# Reshaping a nanobody against a ferredoxin family protein

Target, a ferredoxin family protein from Pseudomonadota: MTNPNNNHTLSARGNASHFKHPPGFLVPHVNPNRCEGKGPCVDVCPVDVFAMGTLPKDQRSTLTLKGKVKGFVHGWKQVHVVHPEACRACGLCVTACPEKAITLQRGAP

Starting nanobody: QVQLQESGGGLVQAGGSLRLSCAASGSISSTYKMTWYRQAPGKQREWVATMLSSGNLFYASSVEGRFTLSRDNAKNTVYLQMNSLKPEDTAVYYCNLRQRGRSYWGQGTQVTVSS

Modelled complex:
């Protein structure tokens, strides 16, 4: 008889992850000069911190020239941090972003 | 177009078990995320557990060790096995499927745990 730890076909996955930090201790920051709104961060976030959207017009003037060109080409698509309080600091969004637009920073009071 | 249907809810005594199912139909990608949420009356919706497309599993601390996610790819169905149920687990349970930044919700299934 195989013990459950040795059974390769169990319906439960054995790769459960434990969060290192309480919610909101670290929160993601999206760099608007790098982000193209591609969305892998939304797909990998286990707690749905992000939402797809666009960069508001009043924030476009603050971009670098390169950031403005990039934004124009991609229709000003961005990913927004909509639930920073839910972030568990797992880092998956940082790794998944093809534009390296996301960092984790200490949450502000 | 994705439709989700939760099932498996019901009334159970504390200490008991239920198995919830979230069956997905329509245009299902091979790279999707399935998340369970729950909402008790008068409370905000609470994250419960997530299965990423990689197979990585994440659980809220309140359910870790008691709830287990699994998947049947042939049926496009994700299961939430709920053991050692407590009255605090009483809620409507919703599944959410995300693929390529789009989100789809089921209608929910009621779980009631009596003391």
């Amino acid at each position: 008889m195989t013990n459950p730890n040795n059974n390769h076909t169990l319906s439960a996955r054995g790769n459960a992850s434990h969060f290192k930090h309480p919610p909101g201790f670290l929160v993601p920051h999206v760099n608007p000069n790098r982000c193209e709104g591609k969305g892998p961060c939304v797909d990998v976030c286990p707690v749905d911190v992000f939402a797809m959207g666009t960069l508001p017009k009043d924030q476009r003037s603050t971009l670098t020239l390169k950031g403005k060109v990039k934004g124009f080409v991609h229709g000003w698509k961005q990913v927004h941090v909509v639930h920073p309080e839910a972030c568990r600091a797992c880092g998956l969004c940082v790794t998944a972003c093809p534009e390296k637009a996301i960092t984790l920073q200490r949450g502000a009071p | 177009q994705v439709q989700l249907q939760e099932s498996g809810g019901g009334l159970v005594q504390a200490g008991g078990s239920l198995r919830l199912s979230c069956a997905a139909s329509g245009s299902i990608s091979s790279t999707y995320k399935m998340t369970w949420y729950r909402q008790a009356p008068g409370k905000q919706r609470e994250w419960v557990a997530t299965m990423l497309s990689s197979g990585n599993l994440f659980y809220a601390s309140s359910v870790e060790g008691r709830f287990t996610l699994s998947r049947d790819n042939a049926k496009n169905t994700v299961y939430l096995q709920m053991n050692s149920l407590k009255p605090e687990d009483t809620a409507v349970y919703y599944c959410n499927l995300r693929q390529r930044g789009r989100s789809y919700w089921g209608q929910g299934t009621q779980v009631t745990v009596s003391s």

The site joins a target loop around Ser17 and Phe19 to the stretch from Val42 to Asp48. The nanobody's CDR2 lies against that loop and Pro46, while its Lys33 and Tyr37 engage Asp48. Numbering is sequential, not an antibody scheme.

Every structure and binding effect here is inferred by computation, not observed. Each mutant is built on and compared with the parent sequence, the best design so far. Substituted residues are always the binder's, and those they touch are the target's.

## Around target Pro46

Problem: How is binding affected by leucine in place of Thr50 and tyrosine in place of Leu52? In CDR2, Thr50 rests on target Pro46 and hydrogen-bonds to its backbone, while Leu52 meets Val44.

Solution: Very negatively, the prediction says. No reliable pose emerges. Leucine cannot supply threonine's hydrogen bond and tyrosine adds bulk, so either could be responsible.

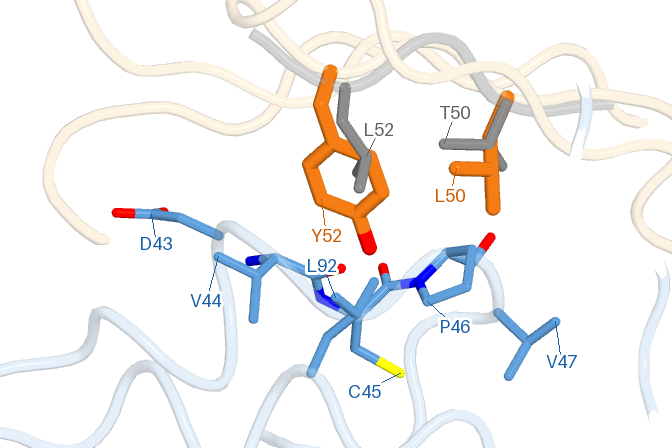
Leu50 and Tyr52 are overlaid on the earlier pose near target Val44 and Pro46, with old side chains gray, new ones orange and target residues blue. The close-ups each come from a single predicted structure, whose polar contacts are dashed; the text follows the consensus of the predictions, so the two can differ.

Problem: Explain what lysine in place of Thr35 and alanine in place of Gly55 do to binding. Thr35, in CDR1, grazes target Pro46, and CDR2's Gly55 hydrogen-bonds through its backbone to Asn15.

Solution: They severely impair predicted binding, leaving no trustworthy pose. A long, charged lysine may crowd the interface, though its effect is not isolated.

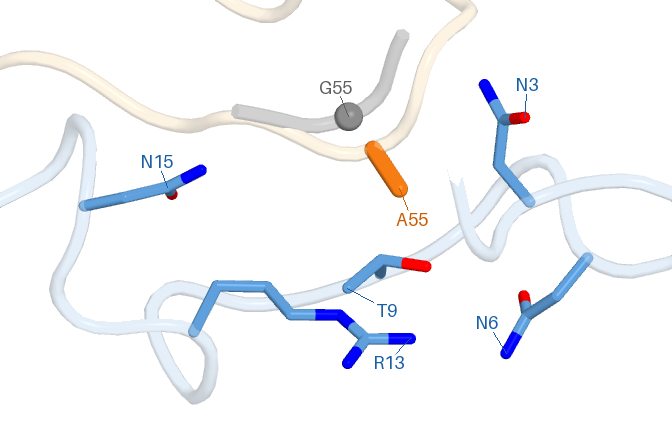
Alanine replaces Gly55 near target Arg13 and Asn15.

## CDR3 and the edges of CDR2

Problem: Up, down or flat: binding with methionine in place of Arg98 and histidine in place of Gly101? In CDR3, Arg98 lies against target Val42, and Gly101 just brushes Asp43.

Solution: Up, as computed, and both substitutions enter the parent sequence. In a shifted pose, Met98 keeps the Val42 contact. His101 hydrogen-bonds to Asp43 and the backbone of Lys38 and Gly39, and presses against Gly39 and Met52. Its ring probably suits this partly polar surface, while methionine may suit the nonpolar valine.

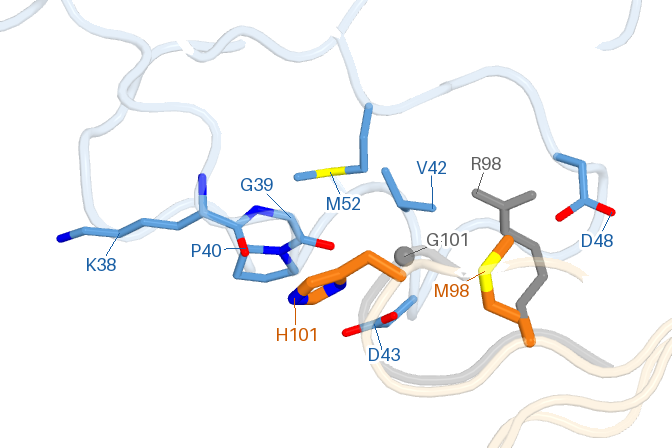
Met98 and His101 appear with target Lys38, Gly39, Val42, Asp43 and Met52.

Problem: Does valine in place of Asn56, a CDR2 residue without a steady target contact, make the binder stickier?

Solution: No, it is predicted to be about equally sticky, and the parent stays. Val56 only skims target Ser17, probably too lightly to matter.

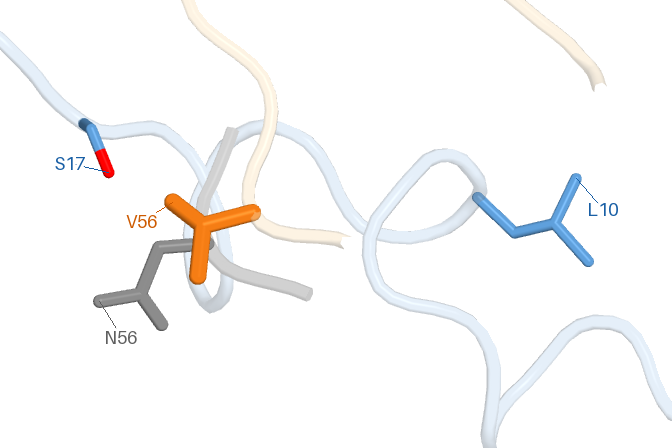
Valine replaces Asn56 near target Leu10 and Ser17.

Problem: True or false: a mutant with phenylalanine in place of Leu52 and glycine in place of His101 would outperform the parent sequence. Leu52 touches target Val44, and His101 bonds to Lys38, Gly39 and Asp43.

Solution: False, it is expected to underperform badly. The complex cannot be modelled with confidence. Glycine gives up the histidine's side-chain bonds, and phenylalanine may fit poorly beside Val44.

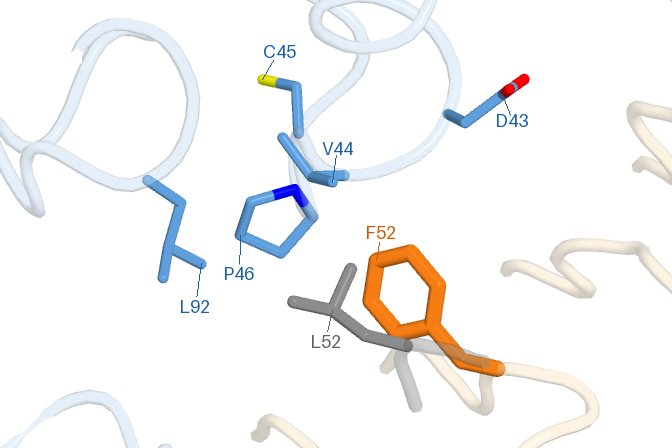
Phenylalanine replaces Leu52 near target Val44, Pro46 and Leu92.

Problem: Would serine in place of Thr35 and aspartate in place of Asn56 count as affinity-maturing? Thr35 now grazes target Asp48, and Asn56 has no lasting partner.

Solution: No, predicted affinity stays flat, and neither is kept. The pose moves, with Ser35 brushing Pro46 and Asp48, and Asp56 brushing Asn15. Binder Leu57 gains contact with Gly14 while binder Lys33 loses its packing on Asp43, changes that may cancel.

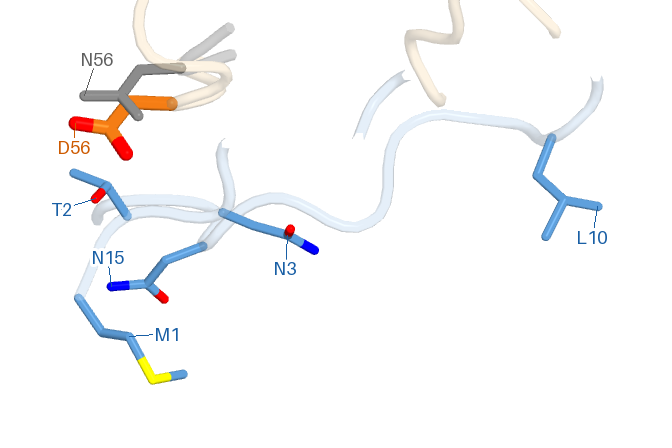
Aspartate replaces Asn56 near target Leu10 and Asn15.

## CDR2 and the target's Ser17–Phe19 patch

Problem: How would you describe the impact of lysine in place of Thr31 and tyrosine in place of Phe58? Thr31, in CDR1, has no steady contact, whereas CDR2's Phe58 nestles against target Ser17, Phe19, Pro46 and Leu92.

Solution: Positive, most likely, by prediction, and both are carried forward. Lys31 also lacks a steady partner, and Tyr58 keeps all those contacts except Leu92. The pose shifts: binder Leu57 settles on Gly14 and Asn15, and binder Arg71 pairs backbones with Ala12. This closer fit to the loop may explain the gain, which neither substitution can claim alone.

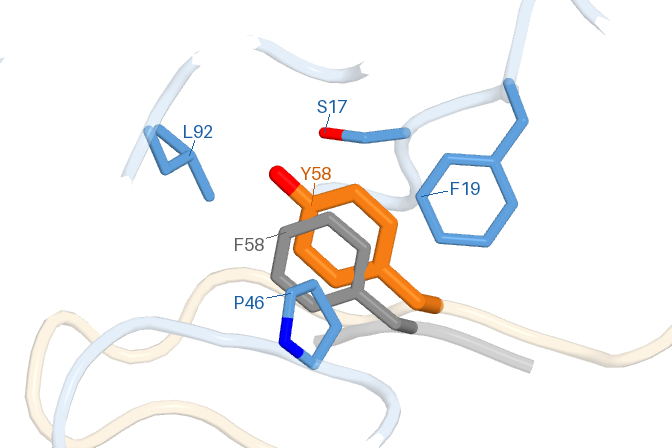
Tyrosine replaces Phe58 among target Ser17, Phe19, Pro46 and Leu92.

Problem: Explain what histidine in place of Leu52 and aspartate in place of Asn56 do to binding. Leu52 leans on target Val44, and Asn56 now grazes Asn15.

Solution: They impair modelled binding. His52 keeps Val44, bonds to its backbone and reaches Leu92, while Asp56 still only grazes Asn15. These added contacts do not explain the decline. Since Asp56 appeared harmless earlier, a polar ring on a nonpolar patch is the likelier cause.

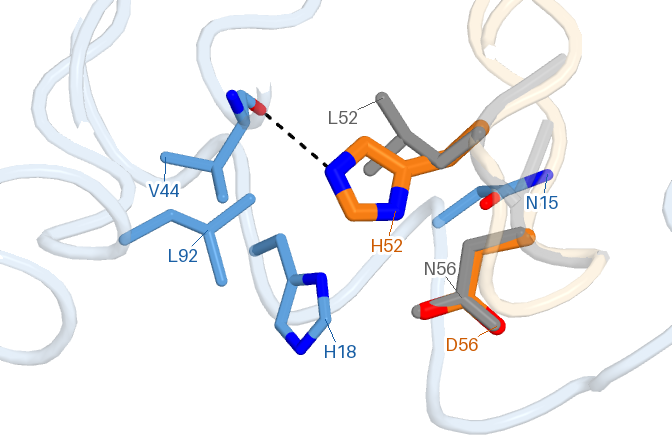
His52 and Asp56 appear near target Asn15, Val44 and Leu92, with the old binder overlaid on the new pose.

Problem: Does binding go up, down or stay flat with phenylalanine in place of Leu57 and histidine in place of Tyr58? Leu57 covers target Gly14 and Asn15 and pairs backbones with Asn15 and Ser17. Tyr58 contacts Ser17, Phe19 and Pro46.

Solution: Sharply down, as predicted. In an altered pose, Phe57 merely skims the loop, without the backbone bonds. His58 bonds to Ser17 and keeps Pro46 but loses Phe19. Binder Glu64 and Arg71 also lose their bonds to His18 and Ala12, suggesting a loosened grip on the whole loop.

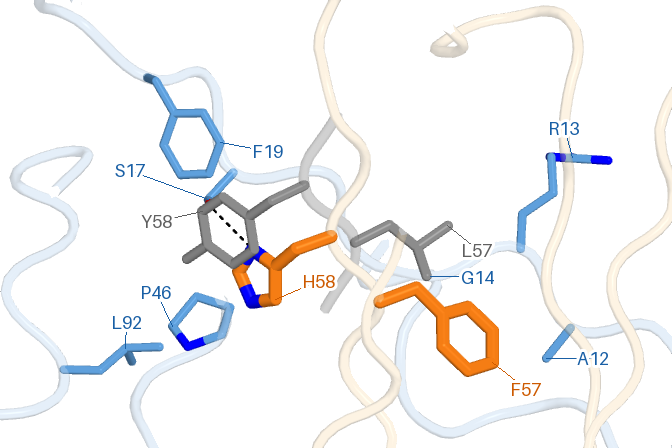
Phe57 and His58 appear with target Gly14, Ser17, Phe19 and Pro46.

Problem: Is the binder stickier with asparagine in place of Tyr58, whose ring touches target Ser17, Phe19 and Pro46?

Solution: No, it is predicted to be far less sticky, with no dependable pose. This lone substitution suggests that a small polar side chain cannot replace the ring bridging Phe19 and Pro46.

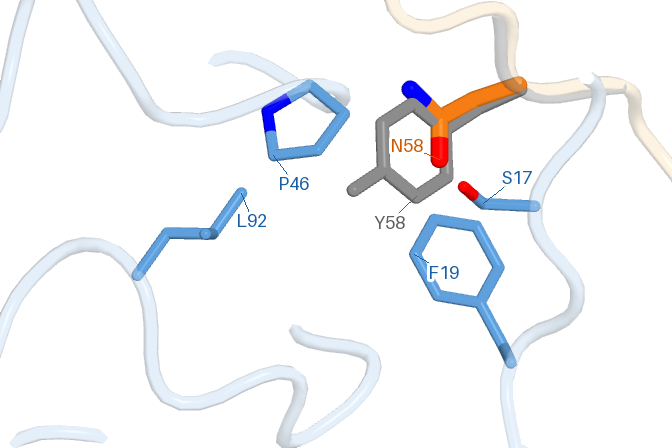
Asn58 is overlaid on the earlier pose near target Ser17, Phe19 and Pro46.

Problem: True or false: phenylalanine in place of Tyr58 with glycine in place of His101 would beat the parent sequence. Tyr58 spans target Ser17, Phe19 and Pro46, while His101 engages Lys38, Gly39, Asp43 and Met52.

Solution: False, this mutant is computed to underperform. Phe58 keeps the ring's contacts and regains Leu92, but Gly101 retains only a bond from its backbone to Asp43. Losing histidine is the more plausible cost, though both positions change.

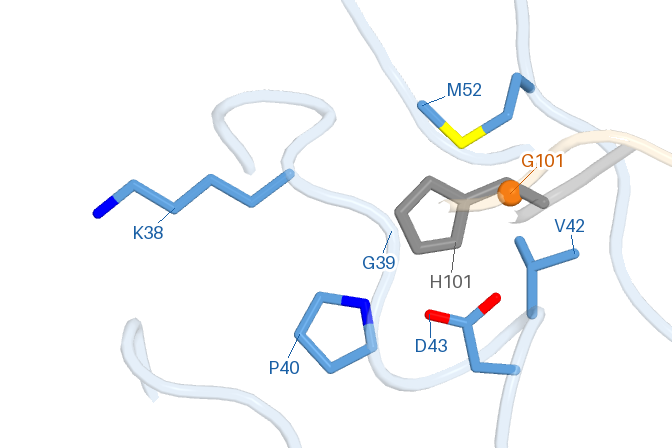
Glycine replaces His101 near target Lys38, Gly39, Asp43 and Met52.

## The center of the interface

Problem: Would proline in place of Thr50, which touches target Pro46 and hydrogen-bonds to its backbone, mature affinity?

Solution: No, it greatly erodes predicted affinity. Pro50 still touches Pro46 but makes no hydrogen bond. Binder Trp47 also loses its own bond to Pro46 and its contact with Arg88. Both the missing hydroxyl and proline's backbone constraint probably matter.

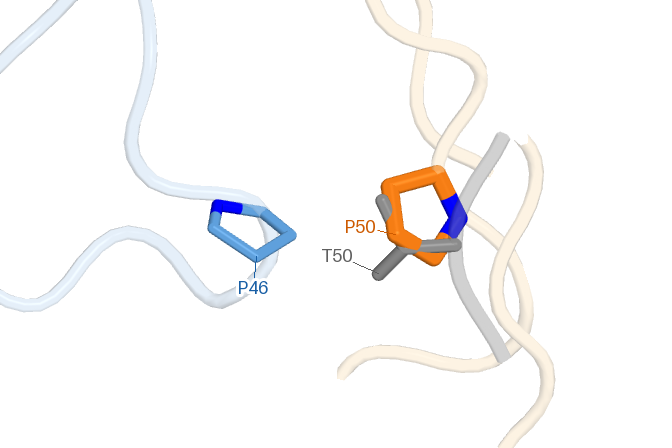
Proline replaces Thr50 beside target Pro46.

Problem: What is the impact of arginine in place of Thr35 and histidine in place of Leu52? Thr35 lightly touches target Pro46 and Asp48, and Leu52 rests on Val44.

Solution: Strongly negative, according to the prediction. Arg35 and His52 bond to the backbones of Val47 and Val44 respectively, but the pose shifts and binder Lys33 loses its salt bridge with Asp48. Like lysine before it, arginine may be too large here, and His52 may add to the cost.

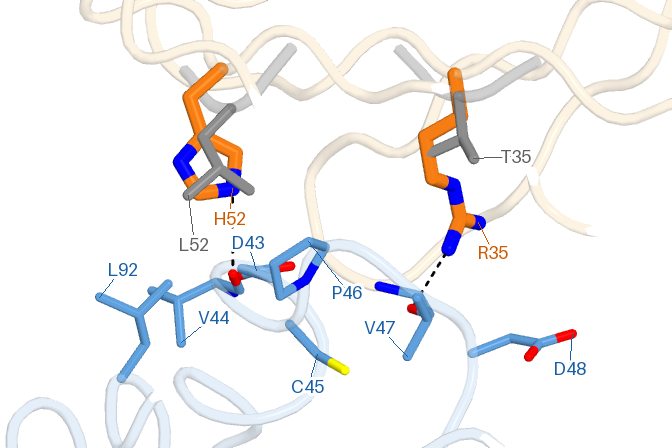
Arg35 and His52 appear with target Val44, Val47 and Asp48.

Problem: Explain the effect of glutamate in place of Leu57 and threonine in place of Tyr58. Leu57 follows the target loop from Gly14 to Ser17, and Tyr58 reaches Ser17, Phe19 and Pro46.

Solution: Predicted binding is heavily impaired, and no convincing pose is found. Trading two packing side chains for a charged one and a short one probably leaves the patch poorly covered.

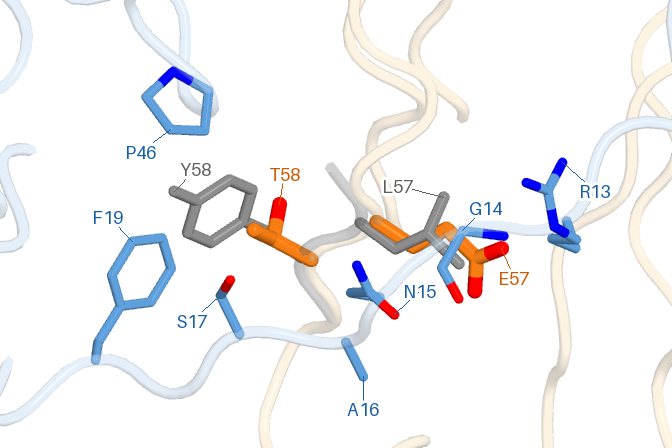
Glu57 and Thr58 are overlaid on the earlier pose near target Gly14, Ser17, Phe19 and Pro46.

Problem: Up, down or flat: binding with asparagine in place of Thr50 and phenylalanine in place of Asn96? Thr50 bonds to target Pro46, and CDR3's Asn96 grazes Asp48.

Solution: Down, as modelled. Asn50 touches Pro46 without the hydrogen bond, Phe96 lies against Asp48, and binder Leu57 releases Asn15. The lost bond at position 50 may matter, as may a nonpolar ring beside a charge.

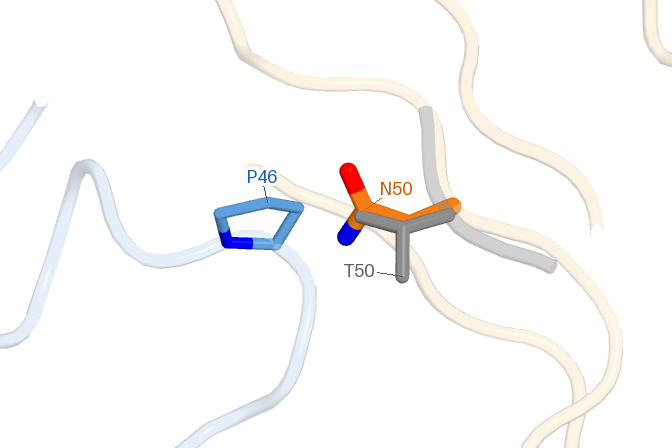
Asparagine replaces Thr50 next to target Pro46.

## The rim and CDR2

Problem: Does proline in place of Ser103, a CDR3 residue with no steady target contact, make the binder stickier?

Solution: Yes, it is predicted to be stickier, and Pro103 joins the parent sequence. It makes no steady contact either, so contacts do not explain the gain. Proline might stiffen the loop carrying His101.

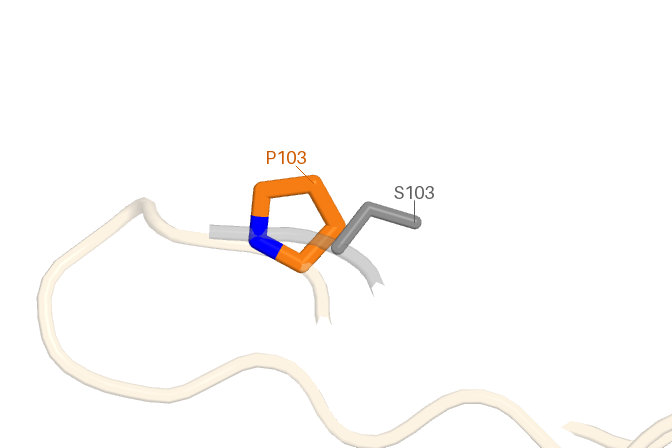
Proline replaces Ser103, with no target residue near enough to draw.

Problem: True or false: leucine in place of Gly55, which now brushes target Gly14 and Asn15, would outperform the parent sequence.

Solution: False, the two are predicted to tie, so glycine stays. Leu55 pairs backbones with Asn15, which needs no particular side chain. This tolerance suggests that Lys35, rather than Ala55, caused the earlier decline.

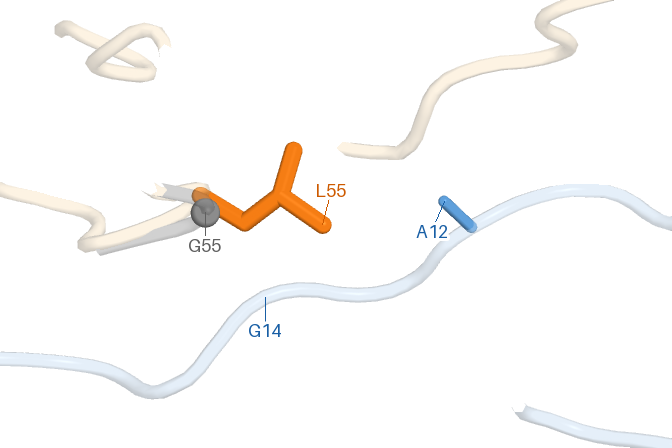
Leucine replaces Gly55 near target Ala12 and Gly14.

Problem: Would phenylalanine in place of Leu52 and threonine in place of Tyr58 be affinity-maturing? Leu52 contacts target Val44, and Tyr58 contacts Ser17, Phe19 and Pro46.

Solution: No, they erode computed affinity. The pose moves, and Phe52 covers Val44 and Pro46 while Thr58 only grazes Pro46. The added packing apparently cannot offset the lost ring at position 58.

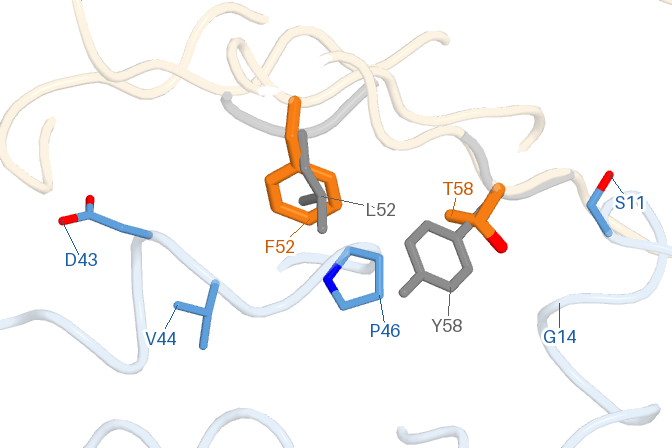
Phe52 and Thr58 appear near target Val44 and Pro46, with the old binder overlaid on the new pose.

## The whole interface

The best design carries Lys31, Tyr58, Met98, His101 and Pro103. It has a confidently modelled interface and is predicted to bind far better than the start.

Final sequence: QVQLQESGGGLVQAGGSLRLSCAASGSISSKYKMTWYRQAPGKQREWVATMLSSGNLYYASSVEGRFTLSRDNAKNTVYLQMNSLKPEDTAVYYCNLMQRHRPYWGQGTQVTVSS

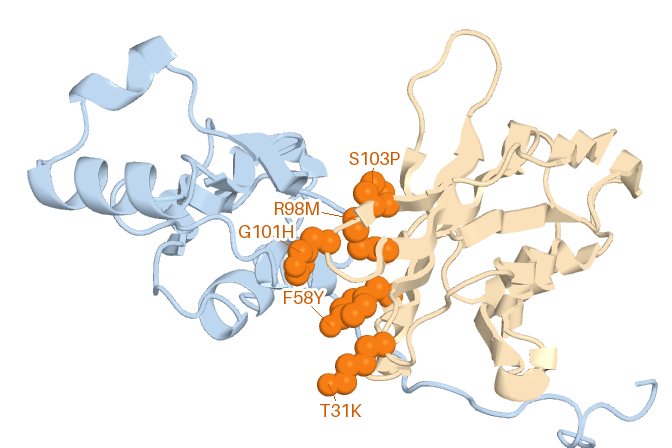
The final complex shows the target in pale blue, the binder in pale orange and the changed side chains as orange spheres.

The predictions favor a large aromatic ring at binder position 58 against target Phe19 and Pro46, threonine at 50 to bond with Pro46's backbone, and histidine at 101 to reach Lys38, Gly39 and Asp43. Leucines at 52 and 57 and methionine at 98 supply nonpolar packing, though none is tested alone. Proline at 103 helps without a steady contact. Binder Lys33, Tyr37 and Trp47, never substituted, hold the center around target Pro46 and Asp48.

Binder positions 55 and 56 appear tolerant. The predictions disfavor long, positive side chains at 35, rings at 52, small polar residues at 58, and losing the hydrogen bonds of Thr50 or His101.